# Mutating a minibinder against a Pseudomonas pyocin immunity protein

Target, pyocin immunity protein from Pseudomonas: MNAQQLESYLDNLGRPHAELVAEGVVPAVDFIEVYPGAWTLYLEPVPGLYLCFWAENKQFESVIVSLAETATAKTVYKHKLPDPYVECVTRDVALNVLGEPFESKGPFKMPLPMGEVGGWDKFHLLDQKYPGIIALFKYDVAMNVTGVAFALEQTGFDRMRDEVKRQAGE

Starting binder: MSKIFVIVEKYKSEDGDRYAVRFFDESGLLIDFLVDIDAEQVEDILAELGLELDEEKNVQEFDALMNFN

Here is the predicted structure of the unmutated complex.
């Protein structure tokens, strides 16, 4: 696992799992189903790196990188992120390197076990290489980067949220 | 104060009813995810947000306010 291989995952967001296996982008291994009937399925090529697929259509929707231990993620990715993200170890550095986020939230007190967190920033990946992908940066209370998620702007969760709200609004 | 969304799903396990809790930012990106917790654990989580679990529902969405500073 290296920065180029992680970039290869980013290049392939939005593609169906079957095509990615056929092209050797991802290994032909069983999905991690975190619970029976889960809406999302995962591959973990190395500890702390998760490839997230929407279970219904097997669309590749996000790449999730754990960069520090948290109450909810004990496994940490030990390899490099691609440039320029590899440099972004604190919020101040991320802002200097990536510029202004289009959305910033926090700090918050989340329910236990998560507790106090520094919040999160959202950045567009604005060059033509990654159109329609958001980088979500998560922080601890000291503003260290604890994780980064690279996700499609629209995922299966957007459809599920709309349906859940319609049912709850009854 | 910031608005987040919380989705709670009940699923069947060998140990009985178990829950998955997903926390989303305002625009729908997943922030955090807890699984394999029981109703008491979900009730505690939701109570910290001023929310209440309905054990009759398989899927529940909540709006929550998270900024305590």
């Amino acid at each position: 696992m290296n920065a180029q291989q992680l970039e290869s995952y980013l290049d392939n967001l939005g593609r169906p799992h079957a095509e990615l296996v056929a092209e050797g982008v991802v290994p032909a291994v069983d999905f991690i189903e975190v619970y029976p009937g889960a809406w999302t399925l995962y591959l973990e090529p190395v500890p702390g790196l998760y490839l997230c697929f929407w279970a219904e259509n097997k669309q590749f929707e996000s790449v999730i990188v754990s960069l520090a231990e948290t109450a909810t993620a004990k496994t940490v990715y030990k390899h490099k992120l691609p440039d320029p993200y590899v440099e972004c170890v604190t919020r101040d550095v991320a802002l200097n390197v990536l510029g202004e986020p289009f959305e910033s939230k926090g700090p918050f007190k989340m329910p236990l076990p998560m507790g106090e967190v520094g919040g999160w920033d959202k950045f567009h990946l604005l060059d033509q290489k990654y159109p329609g992908i958001i980088a979500l940066f998560k922080y601890d209370v000291a503003m260290n980067v604890t994780g980064v998620a690279f996700a499609l702007e629209q995922t299966g969760f957007d459809r599920m949220r709309d349906e859940v709200k319609r049912q709850a609004g009854e | 104060m910031s608005k987040i969304f919380v989705i709670v799903e009940k699923y069947k396990s060998e140990d009985g009813d178990r829950y998955a809790v997903r926390f989303f930012d305002e625009s729908g990106l997943l922030i955090d995810f807890l699984v394999d917790i029981d109703a008491e654990q979900v009730e505690d989580i939701l109570a910290e947000l001023g929310l209440e679990l309905d054990e009759e529902k398989n899927v529940q969405e909540f709006d929550a306010l998270m900024n305590f500073n």

All structures and binding effects here are computed estimates that await experimental confirmation.

## Design 1: Met66Ile and Phe68Tyr

In the starting binder, our first parent, Met66 on strand 4 packs against target Phe108 and Met110, while Phe68 in the tail makes no steady contact. Mutating both is predicted to make the binder more potent. Ile66 keeps the same partners, and Tyr68 settles against target Gly106 and Phe108. The added ring contact may explain the gain, though neither mutation is tested alone. This design becomes the parent.

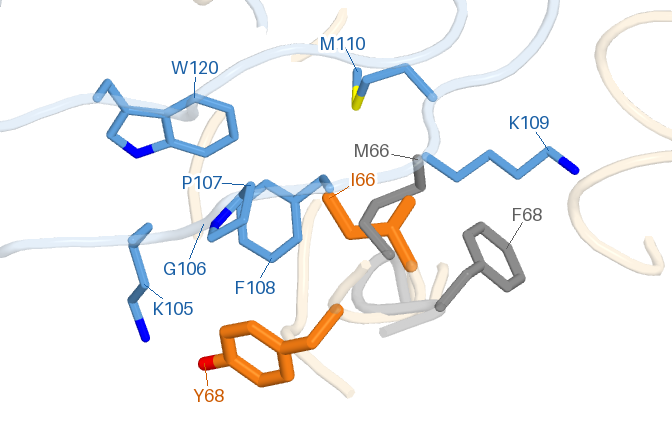
Met66Ile and Phe68Tyr near target Gly106, Phe108 and Met110, with old side chains gray, new ones orange and target residues blue. Only one of the repeated predictions is pictured each time, with dashes for its possible hydrogen bonds; the description keeps to bonds found in a majority of the models.

## Design 2: Ser2Lys and Phe24Leu

The binder's Ser2, on strand 1, rests against target Phe108, and its Phe24, on strand 2, against target Phe157. The variant's predicted affinity comes out far behind the parent's. Leu24 still reaches Phe157, but Lys2 leaves Phe108 and sits beside target Lys105. Repulsion between the two positive charges is a plausible cause, although the smaller side chain at 24 could contribute.

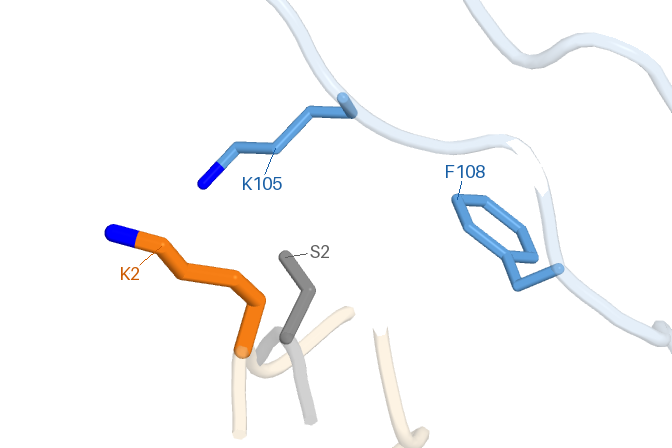
Ser2Lys with target Lys105 and Phe108.

## Design 3: Ile4Leu and Glu9His

On binder strand 1, Ile4 touches target Trp120, while Glu9 lies against target Tyr35 and Trp39 and hydrogen-bonds to the tyrosine. With both mutations included, the binder is expected to track the parent closely. Leu4 keeps Trp120 and adds target Met110, and His9 reproduces the glutamate's contacts, so position 9 apparently needs no negative charge. The parent stays.

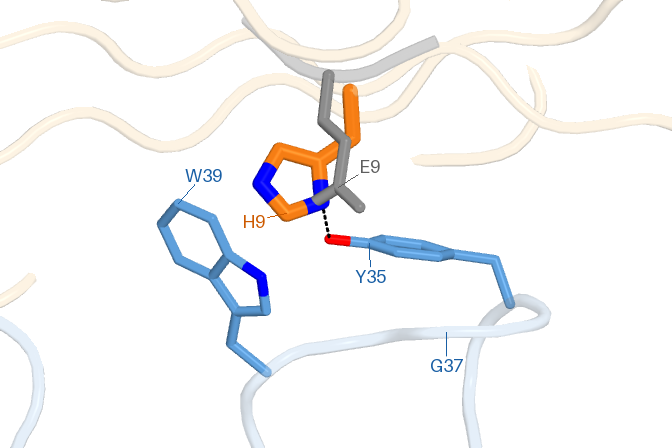
Glu9His with target Tyr35 and Trp39.

## Design 4: Phe24Tyr and Tyr68Asp

Binder Phe24 meets target Phe157, and the tail's Tyr68 covers target Gly106 and Phe108. My read of the prediction is a large loss in affinity. Tyr24 retains its partner, whereas Asp68 only grazes target Pro107 and Phe108. A short, charged side chain probably makes a poor substitute for a ring on this nonpolar loop, though Tyr24 may share the blame.

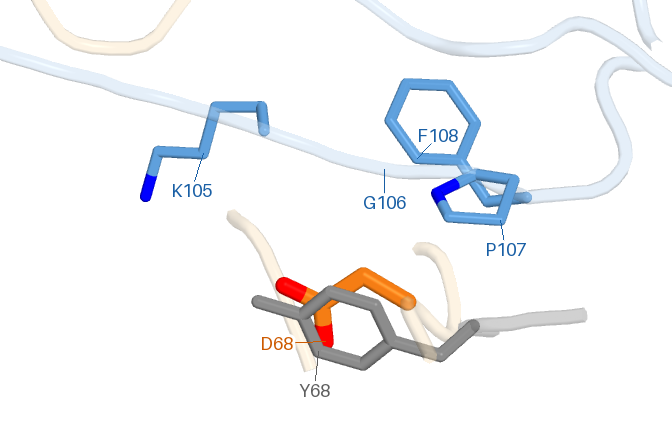
Tyr68Asp with target Gly106, Pro107 and Phe108.

## Design 5: Gly28Ala and Ile66Leu

Gly28, in a binder loop, hardly reaches target Asp158, and binder Ile66 sits on target Phe108 and Met110. With both mutated, computed affinity matches the parent's. Ala28 gains contact with target Phe157 and Asp158, and Leu66 keeps the isoleucine's partners. Extra contact does not always bring a predicted gain, and the parent is retained.

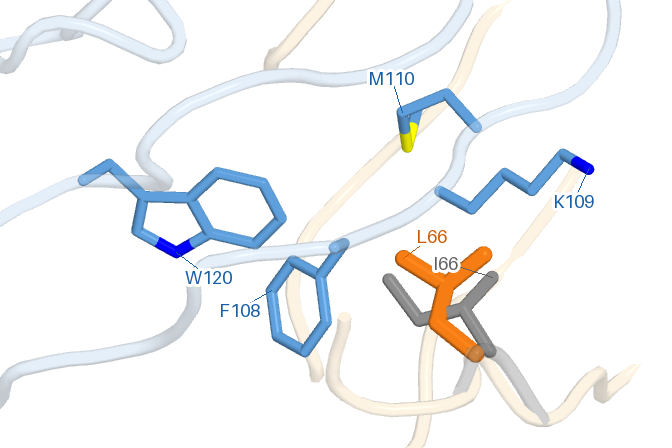
Ile66Leu with target Phe108 and Met110.

## Design 6: Ile31Phe and Phe33Met

On binder strand 3, Ile31 packs against target Trp120 and Leu136, and its backbone hydrogen-bonds to target Lys138. Nearby, binder Phe33 contacts target Tyr35 and Tyr42. These mutations are predicted to leave the binder much less potent. Phe31 keeps Trp120 and the hydrogen bond but trades Leu136 for target Met110, while Met33 loses Tyr35 and scarcely touches Tyr42. Both replacements are hydrophobic, so shape is the likely problem, at either position or both.

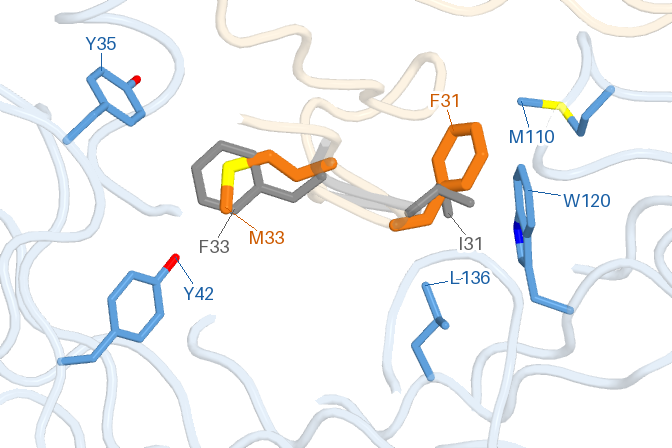
Ile31Phe and Phe33Met with target Tyr35, Tyr42, Trp120 and Leu136.

## Design 7: Gly28Arg and Ile31Lys

Binder Gly28 lies at the fringe near target Asp158, while binder Ile31 holds target Trp120, Leu136 and Lys138. Modelled affinity falls far behind the parent's. Arg28 only brushes the target, and Lys31 has no steady contact at all. The binder's Asp25 and Ser27 also lose their bonds to target Lys122. Placing a charge on a hydrophobic patch beside target lysines probably unsettles the whole area.

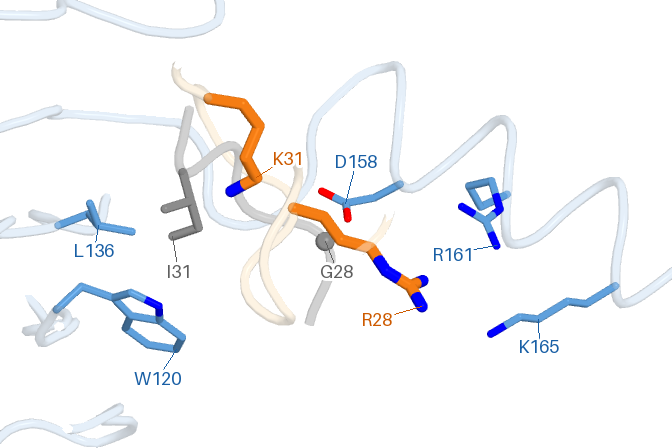
Gly28Arg and Ile31Lys with target Trp120, Leu136 and Asp158.

## Design 8: Ile7Met and Ile66Leu

Ile7, on binder strand 1, touches target Trp39, and binder Ile66 touches target Phe108 and Met110. Carrying both mutations, the binder should bind about as well as the parent, by prediction. Met7 exchanges Trp39 for target Met160, and Leu66 again preserves its contacts. Both sites seem to accept a similar nonpolar side chain. The parent is unchanged.

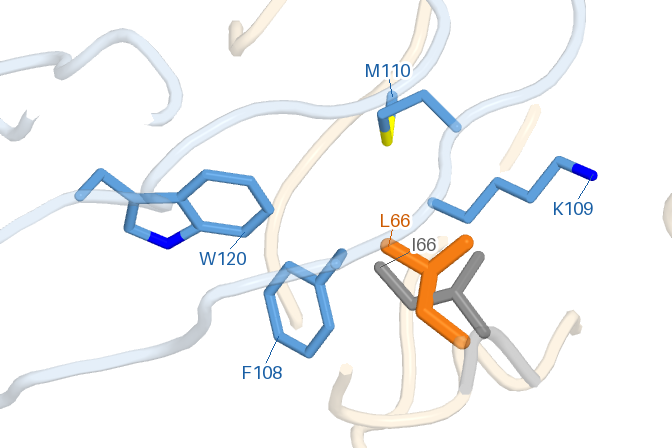
Ile66Leu with target Phe108 and Met110.

## Design 9: Asp25Asn and Leu34Gly

Asp25, on binder strand 2, lies against target Trp120 and forms a salt bridge with target Lys122, despite the like charge of target Glu103 nearby. Leu34, on strand 3, packs against target Thr72 and Pro113. The prediction here reads as a large loss in affinity. No reliable bound arrangement emerges, so there are no new contacts to inspect. Asparagine cannot form the salt bridge, and glycine removes a side chain and tends to destabilize strands. Either could be responsible.

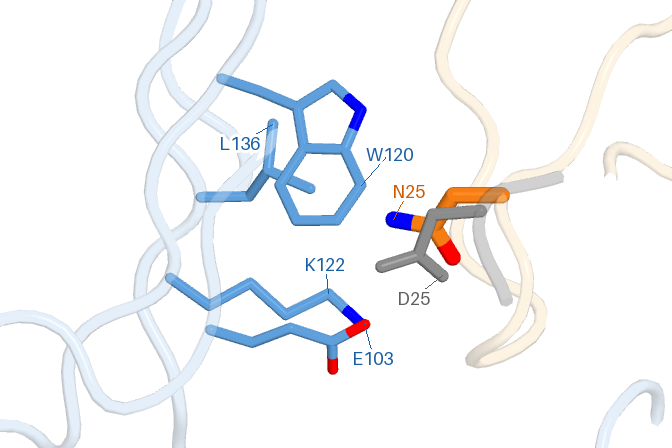
Asp25Asn with target Glu103, Trp120 and Lys122.

## Design 10: Phe5Ile and Tyr68Phe

Phe5, on binder strand 1, leans on target Arg161, and binder Tyr68 on target Gly106 and Phe108. Predicted affinity for this variant is level with the parent's. Ile5 shifts to target Phe157, while Phe68 packs against target Pro107 and Phe108. The tyrosine hydroxyl therefore looks dispensable, which cautions against crediting Design 1 to Tyr68 alone. We keep the parent.

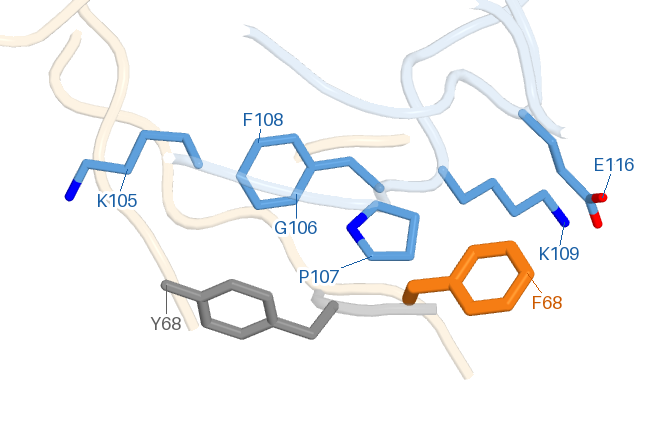
Tyr68Phe with target Gly106, Pro107 and Phe108.

## Design 11: Phe5Leu and Asn69Val

Binder Phe5 contacts target Arg161. The binder's last residue, Asn69, touches target Phe108, hydrogen-bonds to target Glu116 and makes a backbone hydrogen bond with target Pro107. The pair is predicted to leave potency essentially unchanged. Leu5 keeps Arg161. Val69 loses the Glu116 hydrogen bond but keeps the backbone one and packs more widely along the target loop, which may compensate. Neither mutation is carried forward.

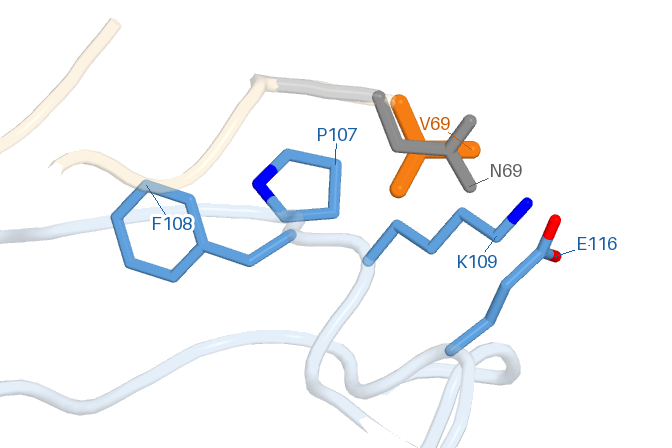
Asn69Val with target Pro107, Phe108, Lys109 and Glu116.

## Design 12: Glu48Val and Glu61Gln

Glu48, on the binder's helix, packs against target Pro111 and hydrogen-bonds to the backbone of target Leu112. Glu61, on strand 4, forms a salt bridge with target Arg161. Computed affinity comes out behind the parent's. Val48 keeps the proline contact but has no side-chain group for hydrogen bonding, and the neutral Gln61 barely reaches Arg161. Losing these polar interactions probably accounts for the drop, in unknown proportions.

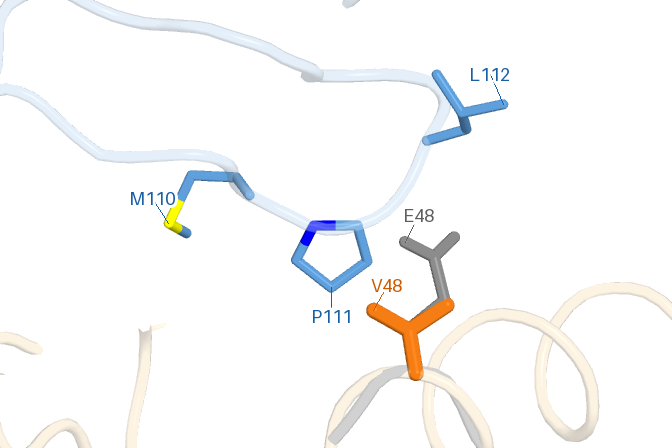
Glu48Val with target Pro111 and Leu112.

## Design 13: Glu9Lys and Leu29Phe

Binder Glu9 engages target Tyr35 and Trp39, and Leu29, in a binder loop, contacts target Lys122 and Ile134. With these mutations, the binder is expected to keep pace with the parent. Lys9 stays against Tyr35, gives up Trp39 and hydrogen-bonds to target Gln167 instead. Phe29 adds target Glu153 and Thr155 to the leucine's partners. Both positions appear permissive, unless their effects cancel. The parent stands.

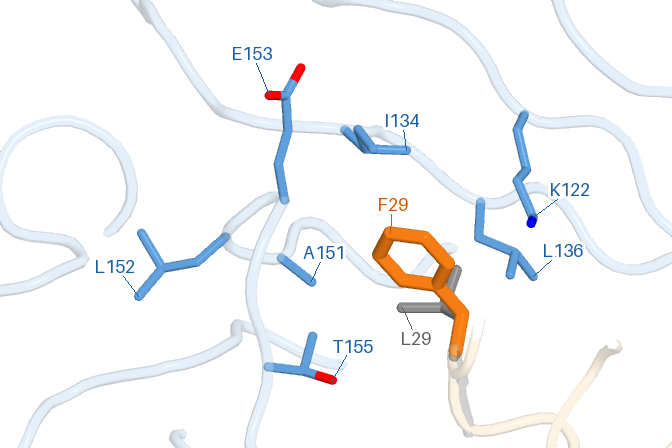
Leu29Phe with target Lys122, Ile134, Glu153 and Thr155.

## Design 14: Ile7Met and Ile31Met

Binder Ile7 rests on target Trp39, and binder Ile31 on target Trp120 and Leu136. I read this prediction as a steep loss in affinity. Met7 keeps Trp39 and adds target Met160 and Arg161, while Met31 keeps Trp120 but loses Leu136. Because Ile7Met was tolerated in Design 8, suspicion falls on position 31. All three replacements there lose Leu136, suggesting that isoleucine's branched shape matters.

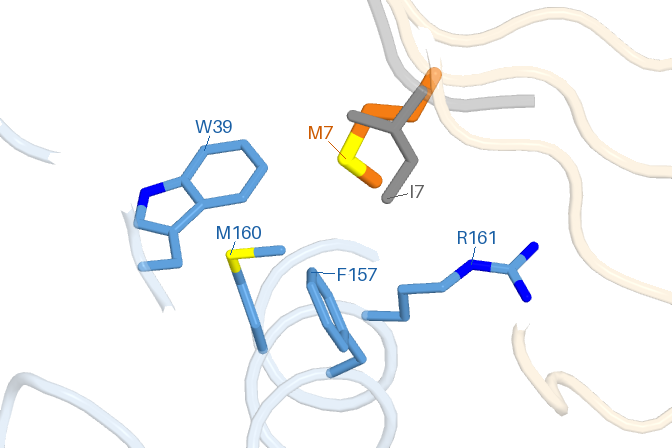
Ile7Met with target Trp39, Met160 and Arg161.

## Design 15: Glu9His and Phe24Arg

Binder Glu9 packs against target Tyr35 and Trp39, hydrogen-bonding to the former, and binder Phe24 packs against target Phe157. Predicted affinity for the variant rises above the parent's. His9 keeps both rings, this time without the hydrogen bond. Arg24 stays on Phe157, which binder Phe5 and Ile7 now also reach. Glu9His brought no gain in Design 3, so Arg24 may be the contributor, perhaps through attraction between its positive charge and the ring. The contacts do not settle this. This design becomes the parent.

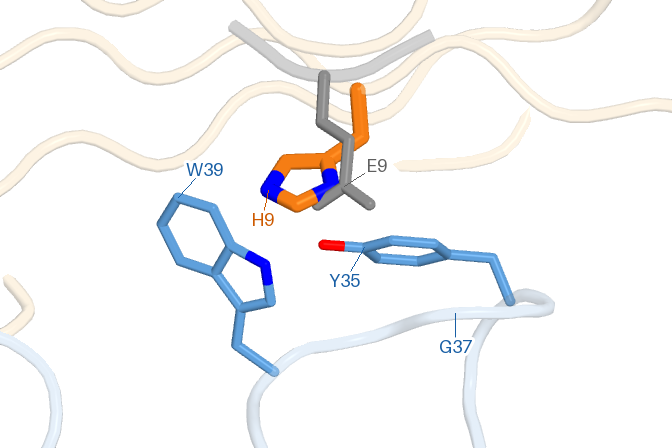
Glu9His with target Tyr35 and Trp39.

## Design 16: Ile45Thr and Asn67Pro

Ile45, on the binder's helix, touches target Pro111, and Asn67, in the tail, makes a backbone hydrogen bond with target Lys109. The mutations are predicted to leave the binder as potent as its new parent. Thr45 and Pro67 preserve both interactions. Proline has no backbone NH, but its carbonyl can still accept a hydrogen bond, which probably explains the tolerance. The parent remains Design 15.

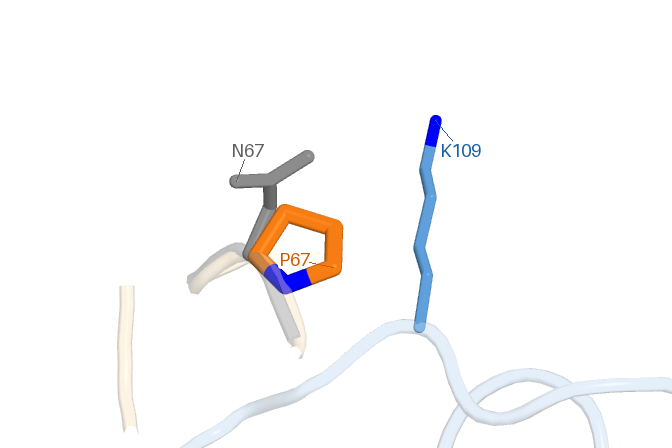
Asn67Pro with target Lys109.

## Design 17: Phe5Pro and Asn67Pro

Binder Phe5 now contacts target Phe157 and Arg161, and binder Asn67 bonds to the backbone of target Lys109. Modelled affinity comes out behind the parent's. Pro5 makes only glancing contact with Arg161, and Pro67 loses the backbone bond. Since Pro67 was tolerated in Design 16, and isoleucine and leucine were accepted at position 5, the likelier cause is a proline distorting strand 1.

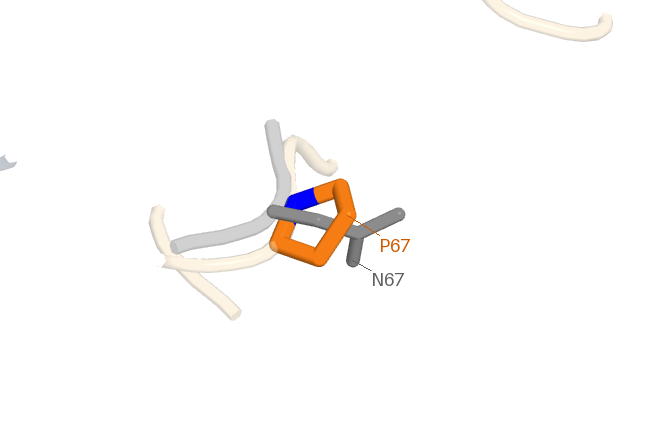
Asn67Pro, with no target residue close enough to be drawn.

## What this target wants from a binder

The best design overall is Design 15, which carries Glu9His, Phe24Arg, Met66Ile and Phe68Tyr and is predicted to bind more tightly than the starting binder.

Final binder: MSKIFVIVHKYKSEDGDRYAVRFRDESGLLIDFLVDIDAEQVEDILAELGLELDEEKNVQEFDALINYN

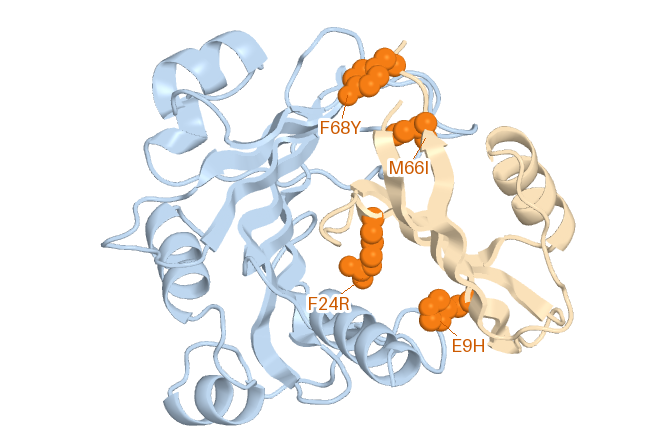
The final complex, with the target pale blue, the binder pale orange and the mutated side chains as orange spheres.

The predictions favor isoleucine at binder position 31, against target Trp120 and Leu136, since every design replacing it falls far behind. On the target's Gly106 to Met110 loop, they favor isoleucine or leucine at binder position 66 and an aromatic ring at 68. Against target Phe157, the best design uses arginine at binder position 24.

With less certainty, because the mutations came in pairs, the predictions favor keeping binder Phe33 and Leu34 for packing, Asp25 for its salt bridge to target Lys122, and the glutamates at 48 and 61. Binder positions 5, 7, 9, 29, 45, 67 and 69 allow some variation.

The mutations to avoid, by these predictions, put a positive charge at binder position 2 beside target Lys105, a charge on the nonpolar contacts at 31 or 68, or a proline within strand 1.